Client: The target is an acyl carrier protein from Bdellovibrionota: MVQEELISKINVTLSEEFELPIEKLTSEAHLVDDLGLDSLDAVDMLVHIEDELGMKLDVEKVQHARTLGDIYKLIGEVSSDSN

The starting antibody Fv, numbered sequentially along each chain, is: VH: EVKLEESGGGLVQPGGSMKLSCVASGFTLDKYHMNWVRQSPEKGLEWVAEISTGTKRSVTYYAESVKGRFTISSDKSKRSVYLQMNNLRAEDTGIYFCSLQTKLGFYWGQGTLVTVSS VL: QAVVTQESALTTSPGETVTLTCRSSTGAVTGLGLANWVQEKPDHLFTGLIGGTSNRMPGVPARFSGSLIGDKAALTITGAQTDDEAIYFCALKLLPYTVFGGGTKLTVL

Backbone model:
Amino acid sequence: MVQEELISKINVTLSEEFELPIEKLTSEAHLVDDLGLDSLDAVDMLVHIEDELGMKLDVEKVQHARTLGDIYKLIGEVSSDSN
Amino acid sequence: EVKLEESGGGLVQPGGSMKLSCVASGFTLDKYHMNWVRQSPEKGLEWVAEISTGTKRSVTYYAESVKGRFTISSDKSKRSVYLQMNNLRAEDTGIYFCSLQTKLGFYWGQGTLVTVSS
Amino acid sequence: QAVVTQESALTTSPGETVTLTCRSSTGAVTGLGLANWVQEKPDHLFTGLIGGTSNRMPGVPARFSGSLIGDKAALTITGAQTDDEAIYFCALKLLPYTVFGGGTKLTVL
Repeated sequence: MVQEELISKINVTLSEEFELPIEKLTSEAHLVDDLGLDSLDAVDMLVHIEDELGMKLDVEKVQHARTLGDIYKLIGEVSSDSN
Repeated sequence: EVKLEESGGGLVQPGGSMKLSCVASGFTLDKYHMNWVRQSPEKGLEWVAEISTGTKRSVTYYAESVKGRFTISSDKSKRSVYLQMNNLRAEDTGIYFCSLQTKLGFYWGQGTLVTVSS
Repeated sequence: QAVVTQESALTTSPGETVTLTCRSSTGAVTGLGLANWVQEKPDHLFTGLIGGTSNRMPGVPARFSGSLIGDKAALTITGAQTDDEAIYFCALKLLPYTVFGGGTKLTVL
């Protein structure tokens, strides 16, 4: 799955699960300040991403994410490693 | 109204096993954040395990003190969360609470006493 | 492992404002670090008060409020009542863990 397809799939999932407008879901969007997500939402996001994409994310790295772009990077790292 | 009711506590010998149950109502079952928390005189309140469940799968986390010995699980059809405790030790003695975590805070059950003693 | 630290005991009087604090050994408490406040009364009766650092649970009196003060989470009781005498626990969600503090024993005299 290429990077753009991965990002698109993540954004559709987040838009549906958190009722967020798709146009707000950019690499620069701050998880807390722009999207209103917290660490309980981070657990929910982890569950949905792992379920939808069939991969396992490092939860401690998710705790340190500040932007949606940080989440894209984490998913990209796991996808590359599992080639 | 959220209601949580624990059961299954009692007396058990060191090295033994025990399964705790928590019956839950008053919230949506498609996703939830459920915890086991224990209280003892020696350690105060200690988080034990979490199961965070979406519509398809669950994620589980454990305190280091119980990892490999305890297993948290759920059965949505029975509105229940479980804690399987194996290879029990004296330091596992305490009152075990089932707790639902929401963005507004924690809902608590009344607890079930587990005593690990010869 | 992360440690969550609270005052061990505080004393106040009816009508006074009192603030309980909660700090993490891992650094500043942030919005992502979800602070929760829980009240314990005899015998082991636990009631949630505050979640998401500042959200009051249903039925919790308005005199209870949560906030961030500097690097810490805080629970403020504005106009303390004798019935507020209890032990108050802070819990921080520090993924993958939830970490409870040692509790603050609040005496109202």

Consultant: Every structure and binding verdict here is computed, and none comes from an experiment.

Client: The first variant is heavy-chain R57E+K103L with light-chain K93Y. Arg57 contacts target Glu50 and Asp51, Lys103 forms a salt bridge with target Asp41, and Lys93 rests on target Leu40. What happens?

Consultant: The combination is predicted to diminish binding, so the starting design remains the template, our best so far. No reliable pose emerges. Removing three positive charges and adding a negative one probably suits this acidic surface poorly, though no single change can be blamed.

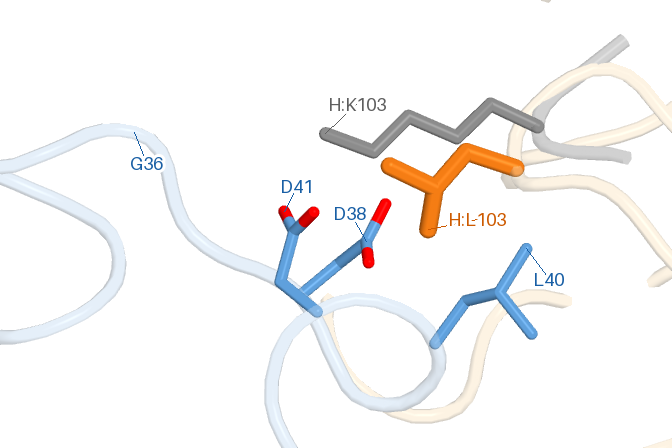
Heavy-chain K103L is overlaid on the earlier pose near target Asp38, Leu40 and Asp41, with the old side chain gray, the new one orange and target residues blue. Each close-up shows one of several predicted models, with close polar atoms joined by dashes; some don't hold up in repeat predictions, and the text doesn't count them.

Client: What about heavy-chain T55S? Thr55, in CDR-H2, has no consistent target contact.

Consultant: The score is essentially level, and the template stays. Serine just grazes target His48, so the missing methyl group seems to matter little.

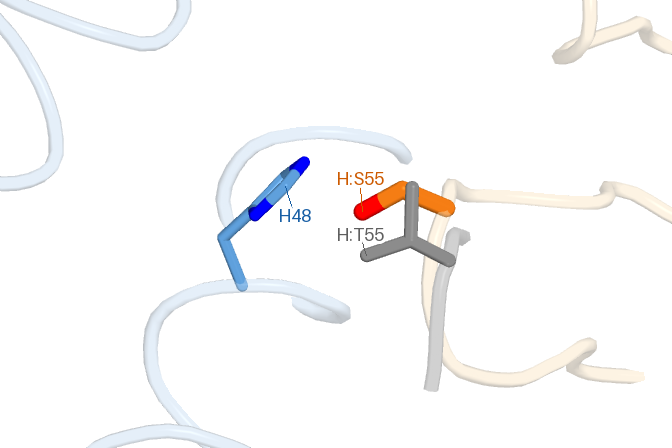
Heavy-chain T55S is shown with target His48.

Client: Take heavy-chain T102N with light-chain L95R+P96I. Thr102 brushes target Leu40. Leu95 lies against target Val43, Val59 and Gln63, and Pro96 against target Val59 and Glu60.

Consultant: This variant is inferior by the score and is dropped. Its placement is too uncertain to read contacts from. Arginine may fit badly among the target's valines, but the other changes could contribute.

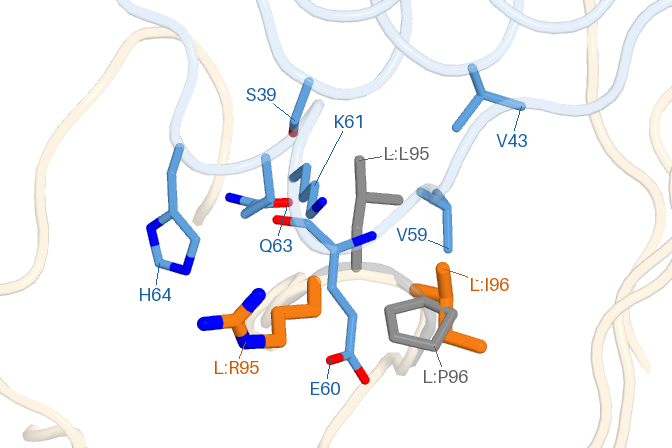
Light-chain L95R+P96I is overlaid on the earlier pose near target Val43, Val59, Glu60 and Gln63.

Client: And light-chain L94Y, where the CDR-L3 leucine only skims target Gln63?

Consultant: Predicted binding hardly moves, so it is not kept. Tyrosine skims the same residue, its ring apparently finding little more to grip.

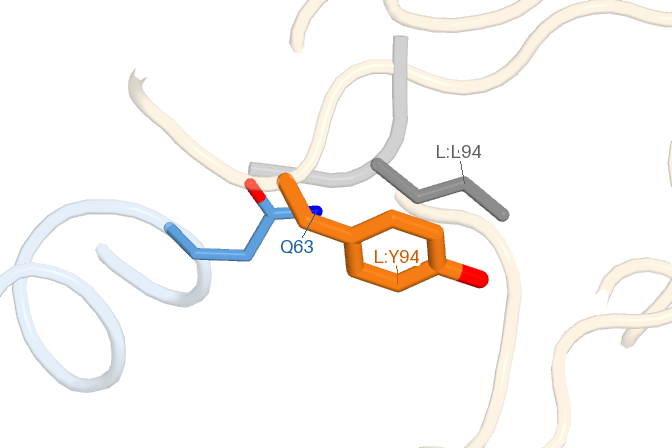
Light-chain L94Y is shown with target Gln63.

Client: Consider heavy-chain G54T with light-chain L32W+L95I. Gly54 grazes target Val47. Leu32, in CDR-L1, contacts target Val32, Asp38 and Ser39, while Leu95 sits on target Val43, Val59 and Gln63.

Consultant: Together they are predicted to boost binding, and all three enter the template. Trp32 spreads across target Leu31, Leu37, Asp38, Ser39, Ala42, Met45 and Gln63, with hydrogen bonds to the backbone of Ser39, Val62 and Gln63. Thr54 meets target Asp44, and Ile95 shifts to target Ala42. The broad indole ring filling a partly hydrophobic patch is a plausible reason, although its effect is not isolated.

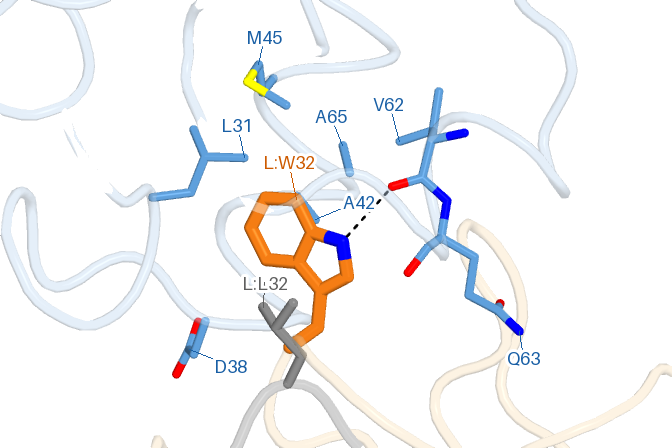
Light-chain L32W is shown among target Leu31, Asp38, Ala42, Met45, Val62 and Gln63.

Client: How does heavy-chain T102L fare? This CDR-H3 threonine makes only glancing contact with target Leu40.

Consultant: It comes out about even by the score, leaving the template alone. Leucine gets no firmer hold on target Leu40, so its greater hydrophobicity probably goes unused.

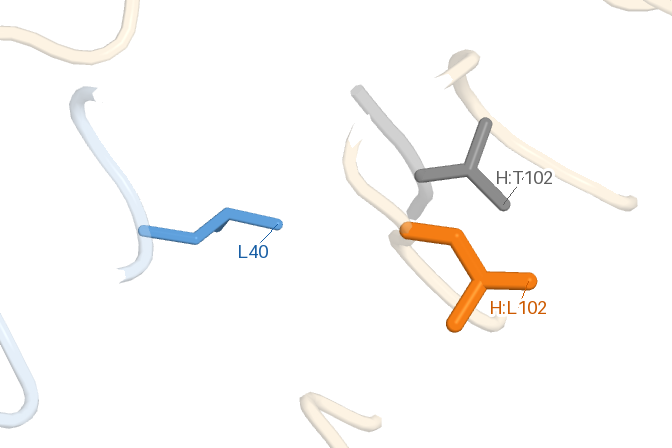
Heavy-chain T102L is shown with target Leu40.

Client: Now heavy-chain K56N with light-chain T30D+K93M. Lys56 brushes target Glu17, Thr30 hydrogen-bonds to target Arg66, and Lys93 leans on target Ser39.

Consultant: No real difference in binding is expected, and none is carried forward. Asp30 forms a salt bridge with target Arg66, Met93 touches target Ser39 and Leu40, and Asn56 has no stable partner. The new contacts may be offset elsewhere, or an exposed salt bridge may be worth little more than the hydrogen bond it replaces.

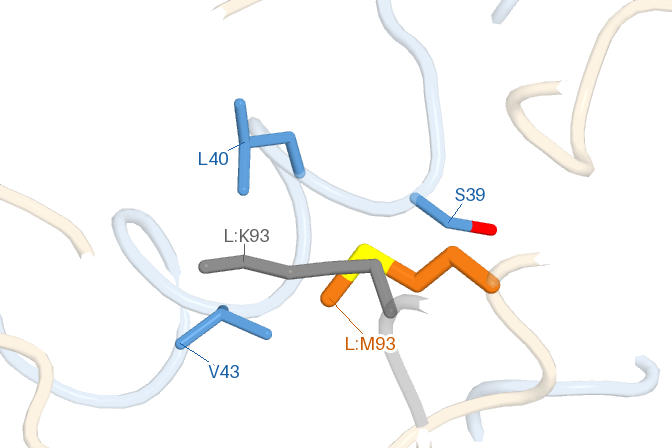
Light-chain K93M is shown with target Ser39, Leu40 and Val43.

Client: What of light-chain G31T+W32L+I95L? Gly31 grazes target Arg66, Trp32 covers the patch around target Leu31, Leu37 and Ala42, and Ile95 touches target Ala42.

Consultant: That is a predicted loss, so the template holds. Leu32 retains only target Ala42 and Gln63, without the hydrogen bonds. Leu95 returns to target Val43 and Val59, and Thr31 finds no lasting contact. The shrunken footprint at position 32 is the likeliest cause, though three residues change at once.

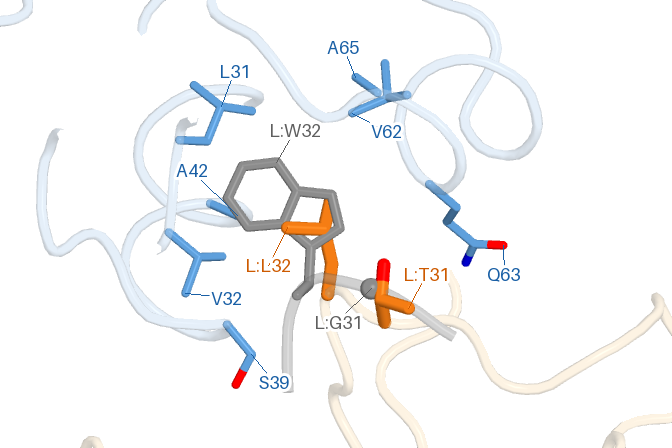
Light-chain W32L+G31T is shown near target Leu31, Val32, Ser39, Ala42 and Gln63.

Client: Suppose we take heavy-chain H33Q+K56R with light-chain L94Y. His33 rests on target Leu40, while Lys56 and Leu94 merely brush target Glu17 and Gln63, respectively.

Consultant: The variant is superior by the score and becomes the template. Arg56 lies along target Val47 and His48, hydrogen-bonds to His48, and forms salt bridges with Asp51 and Glu52. Gln33 adds a hydrogen bond to target Ser39, and Tyr94 settles against target Gln63. I suspect the arginine, whose guanidinium group can engage neighboring carboxylates together, but the credit belongs to the set.

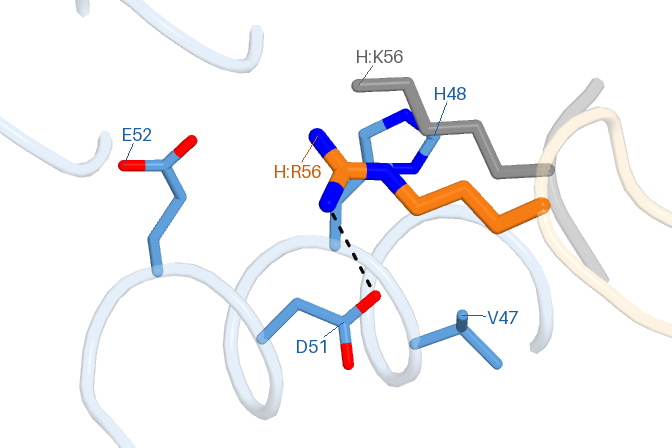
Heavy-chain K56R is shown with target Val47, His48, Asp51 and Glu52, with the old binder overlaid on the new pose.

Client: Then there is heavy-chain K31W+S52F with light-chain W32Q. Lys31, in CDR-H1, forms salt bridges with target Asp41 and Asp44. Ser52 skims target Leu40 and Val43, and Trp32 occupies its broad patch.

Consultant: The predicted loss is large, and the variant is discarded. Gln32 has no persistent target contact. Heavy-chain Trp31 still touches target Leu40 and Asp44 but cannot form salt bridges, while Phe52 lies on target Ser39, Leu40 and Val43. The new aromatic packing seemingly cannot repay losing both the charge pairing and the light-chain tryptophan.

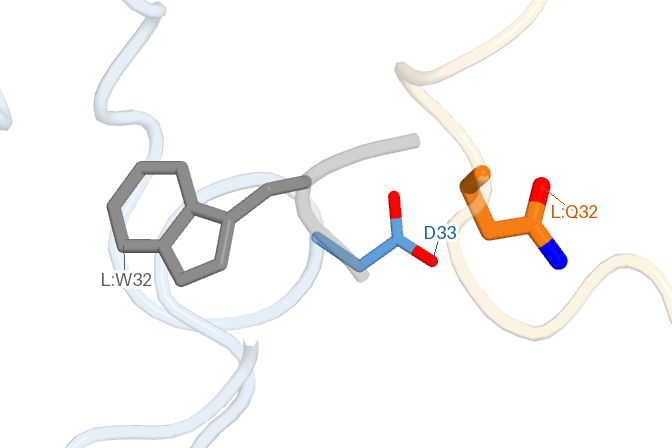
Light-chain W32Q is shown with target Asp33, with the old binder overlaid on the new pose.

Client: How about heavy-chain T53V+K103N with light-chain G31F? Thr53 and Gly31 lightly touch target Leu40 and Val32, respectively. Lys103 contacts target Asp38, pairs with Asp41 and hydrogen-bonds to the Gly36 backbone.

Consultant: These changes are expected to hurt, so we keep the template. Asn103 only grazes target Asp38, and Val53 stays marginal. Phe31 packs against target Leu31, Val32 and Arg66, but light-chain Tyr94 and Ile95 lose interactions with target Gln63. A short, neutral replacement for the lysine may be costly here, or the phenylalanine may disturb its neighbors.

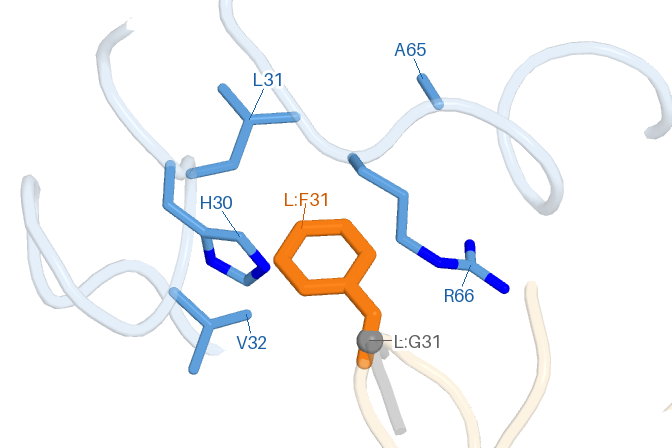
Light-chain G31F is shown near target Leu31, Val32 and Arg66.

Client: What does light-chain P96S do alone? The proline sits against target Val59 and Glu60.

Consultant: It brings a predicted gain and joins the template. Serine itself hardly touches target Val59, Glu60 or Gln63, but neighboring light-chain Ile95 picks up packing with target Val62 and Gln63. A few contacts elsewhere disappear. Removing the rigid proline ring may let CDR-L3 seat the isoleucine better.

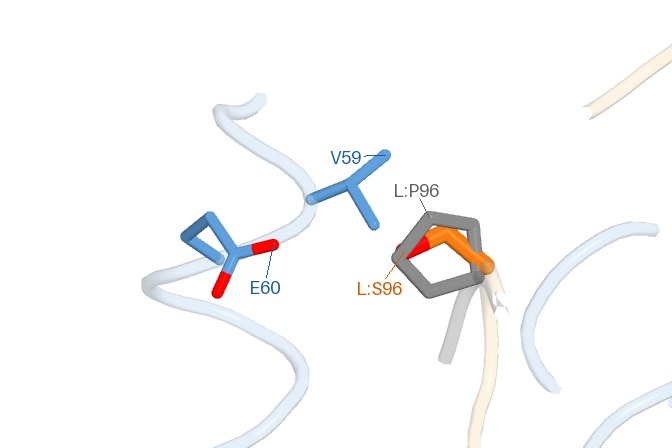
Light-chain P96S is shown with target Val59 and Glu60.

Client: And heavy-chain Q33H, which restores the original histidine? Gln33 currently rests on target Leu40.

Consultant: The prediction is effectively a tie, so glutamine stays. Histidine rests on the same leucine. This suggests that the earlier three-change gain owes little to Gln33.

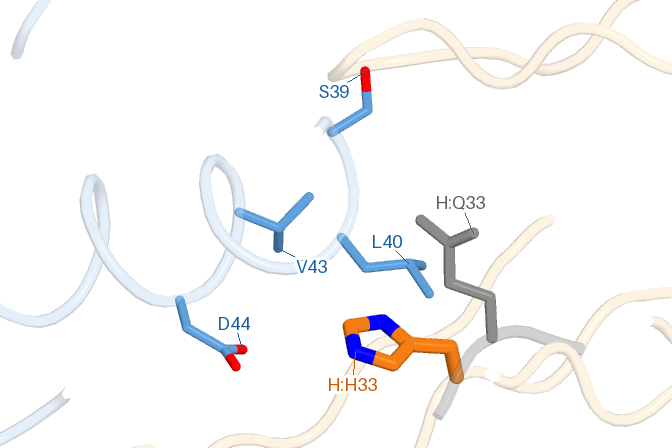
Heavy-chain Q33H is shown near target Ser39, Leu40, Val43 and Asp44.

Client: What about light-chain G33I? This CDR-L1 glycine has only a faint contact with target Gln63.

Consultant: It is expected to help, and the template takes it. Isoleucine only brushes target Ser39 and Gln63, so its own contacts do not explain the result. Light-chain Trp32 gains a hydrogen bond to target Ser39 while losing one to Val62, light-chain Lys93 reaches target Leu40, and heavy-chain Thr55 bonds to target Glu17. Replacing a flexible glycine might steady the loop.

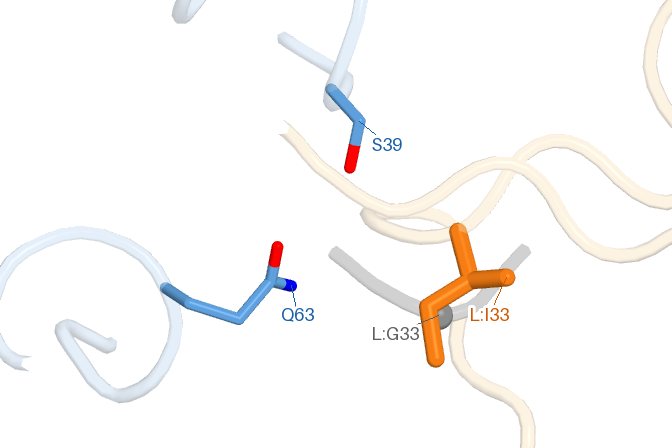
Light-chain G33I is shown with target Ser39 and Gln63.

Client: How does heavy-chain T55S do on this template, where Thr55 hydrogen-bonds to target Glu17 and His48?

Consultant: Computed binding is about unchanged, and threonine remains. Serine keeps the bond to target Glu17, so the one to His48 appears dispensable.

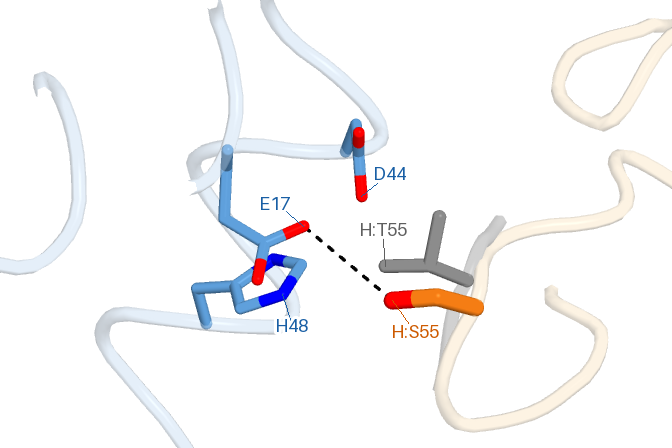
Heavy-chain T55S is shown with target Glu17, Asp44 and His48.

Client: Take light-chain Y94Q+I95T+Y97N. Tyr94 leans on target Gln63, Ile95 contacts target Ser39, Ala42, Val59, Val62 and Gln63, and Tyr97 has no regular target partner.

Consultant: The trio is predicted to diminish binding and is not adopted. Thr95 adds a hydrogen bond to target Gln63 but loses Ser39 and Val62. Gln94 makes only slight contact, Asn97 still has no partner, and light-chain Trp32 lets go of target Gln63. Smaller, more polar side chains probably weaken the packing here.

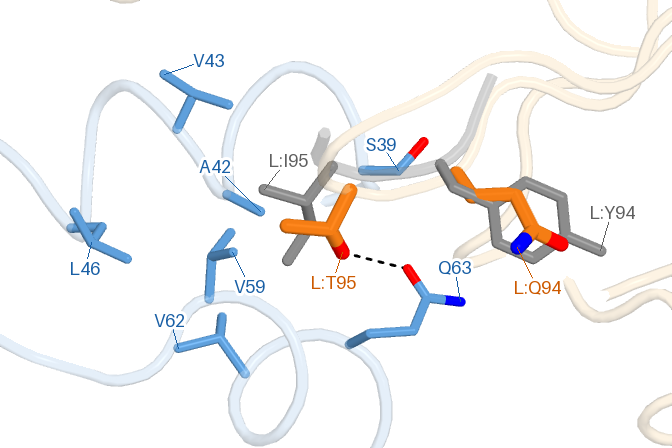
Light-chain I95T+Y94Q is shown near target Ser39, Ala42, Val59, Val62 and Gln63.

Client: Which design is best overall?

Consultant: The template carrying heavy-chain H33Q+G54T+K56R and light-chain L32W+G33I+L94Y+L95I+P96S. It is far superior to the start by the score, with a confidently modelled interface. Its sequence is: VH: EVKLEESGGGLVQPGGSMKLSCVASGFTLDKYQMNWVRQSPEKGLEWVAEISTTTRRSVTYYAESVKGRFTISSDKSKRSVYLQMNNLRAEDTGIYFCSLQTKLGFYWGQGTLVTVSS VL: QAVVTQESALTTSPGETVTLTCRSSTGAVTGWILANWVQEKPDHLFTGLIGGTSNRMPGVPARFSGSLIGDKAALTITGAQTDDEAIYFCALKYISYTVFGGGTKLTVL

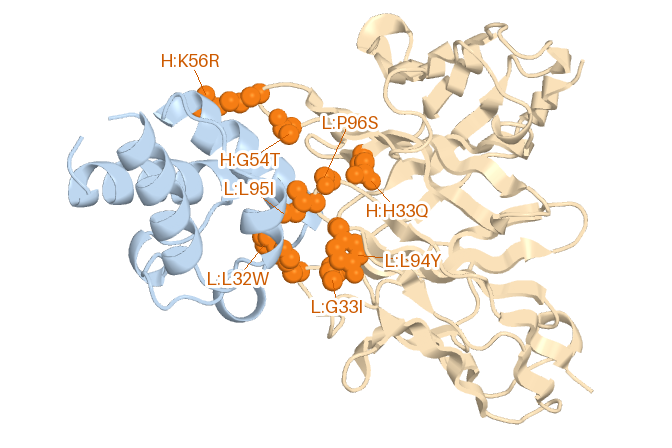
The whole final complex is shown with the target pale blue, the binder pale orange and side chains that differ from the start as orange spheres.

Client: So what does this target want from a binder?

Consultant: The predictions favor positive charges along its acidic surface. Heavy-chain Lys31 pairs with target Asp44, Lys103 with target Asp38 and Asp41, Arg56 with target Asp51 and Glu52, and Arg57 with target Asp51.

They also favor substantial hydrophobic side chains on the light chain: Trp32 against target Leu31, Val32, Leu37 and Ala42, and Ile95 against target Ala42, Val59, Val62 and Gln63. Light-chain Ile33 and Ser96 each give a predicted gain with little direct contact, perhaps by shaping those loops. Heavy-chain positions 33, 55 and 102 tolerate the alternatives tried.

Avoid shrinking light-chain Trp32, making light-chain position 95 polar or charged, or stripping the charge from heavy-chain Lys31, Arg57 or Lys103. Every variant that does so is a predicted loss, although each also carries other changes, so these warnings remain inferences.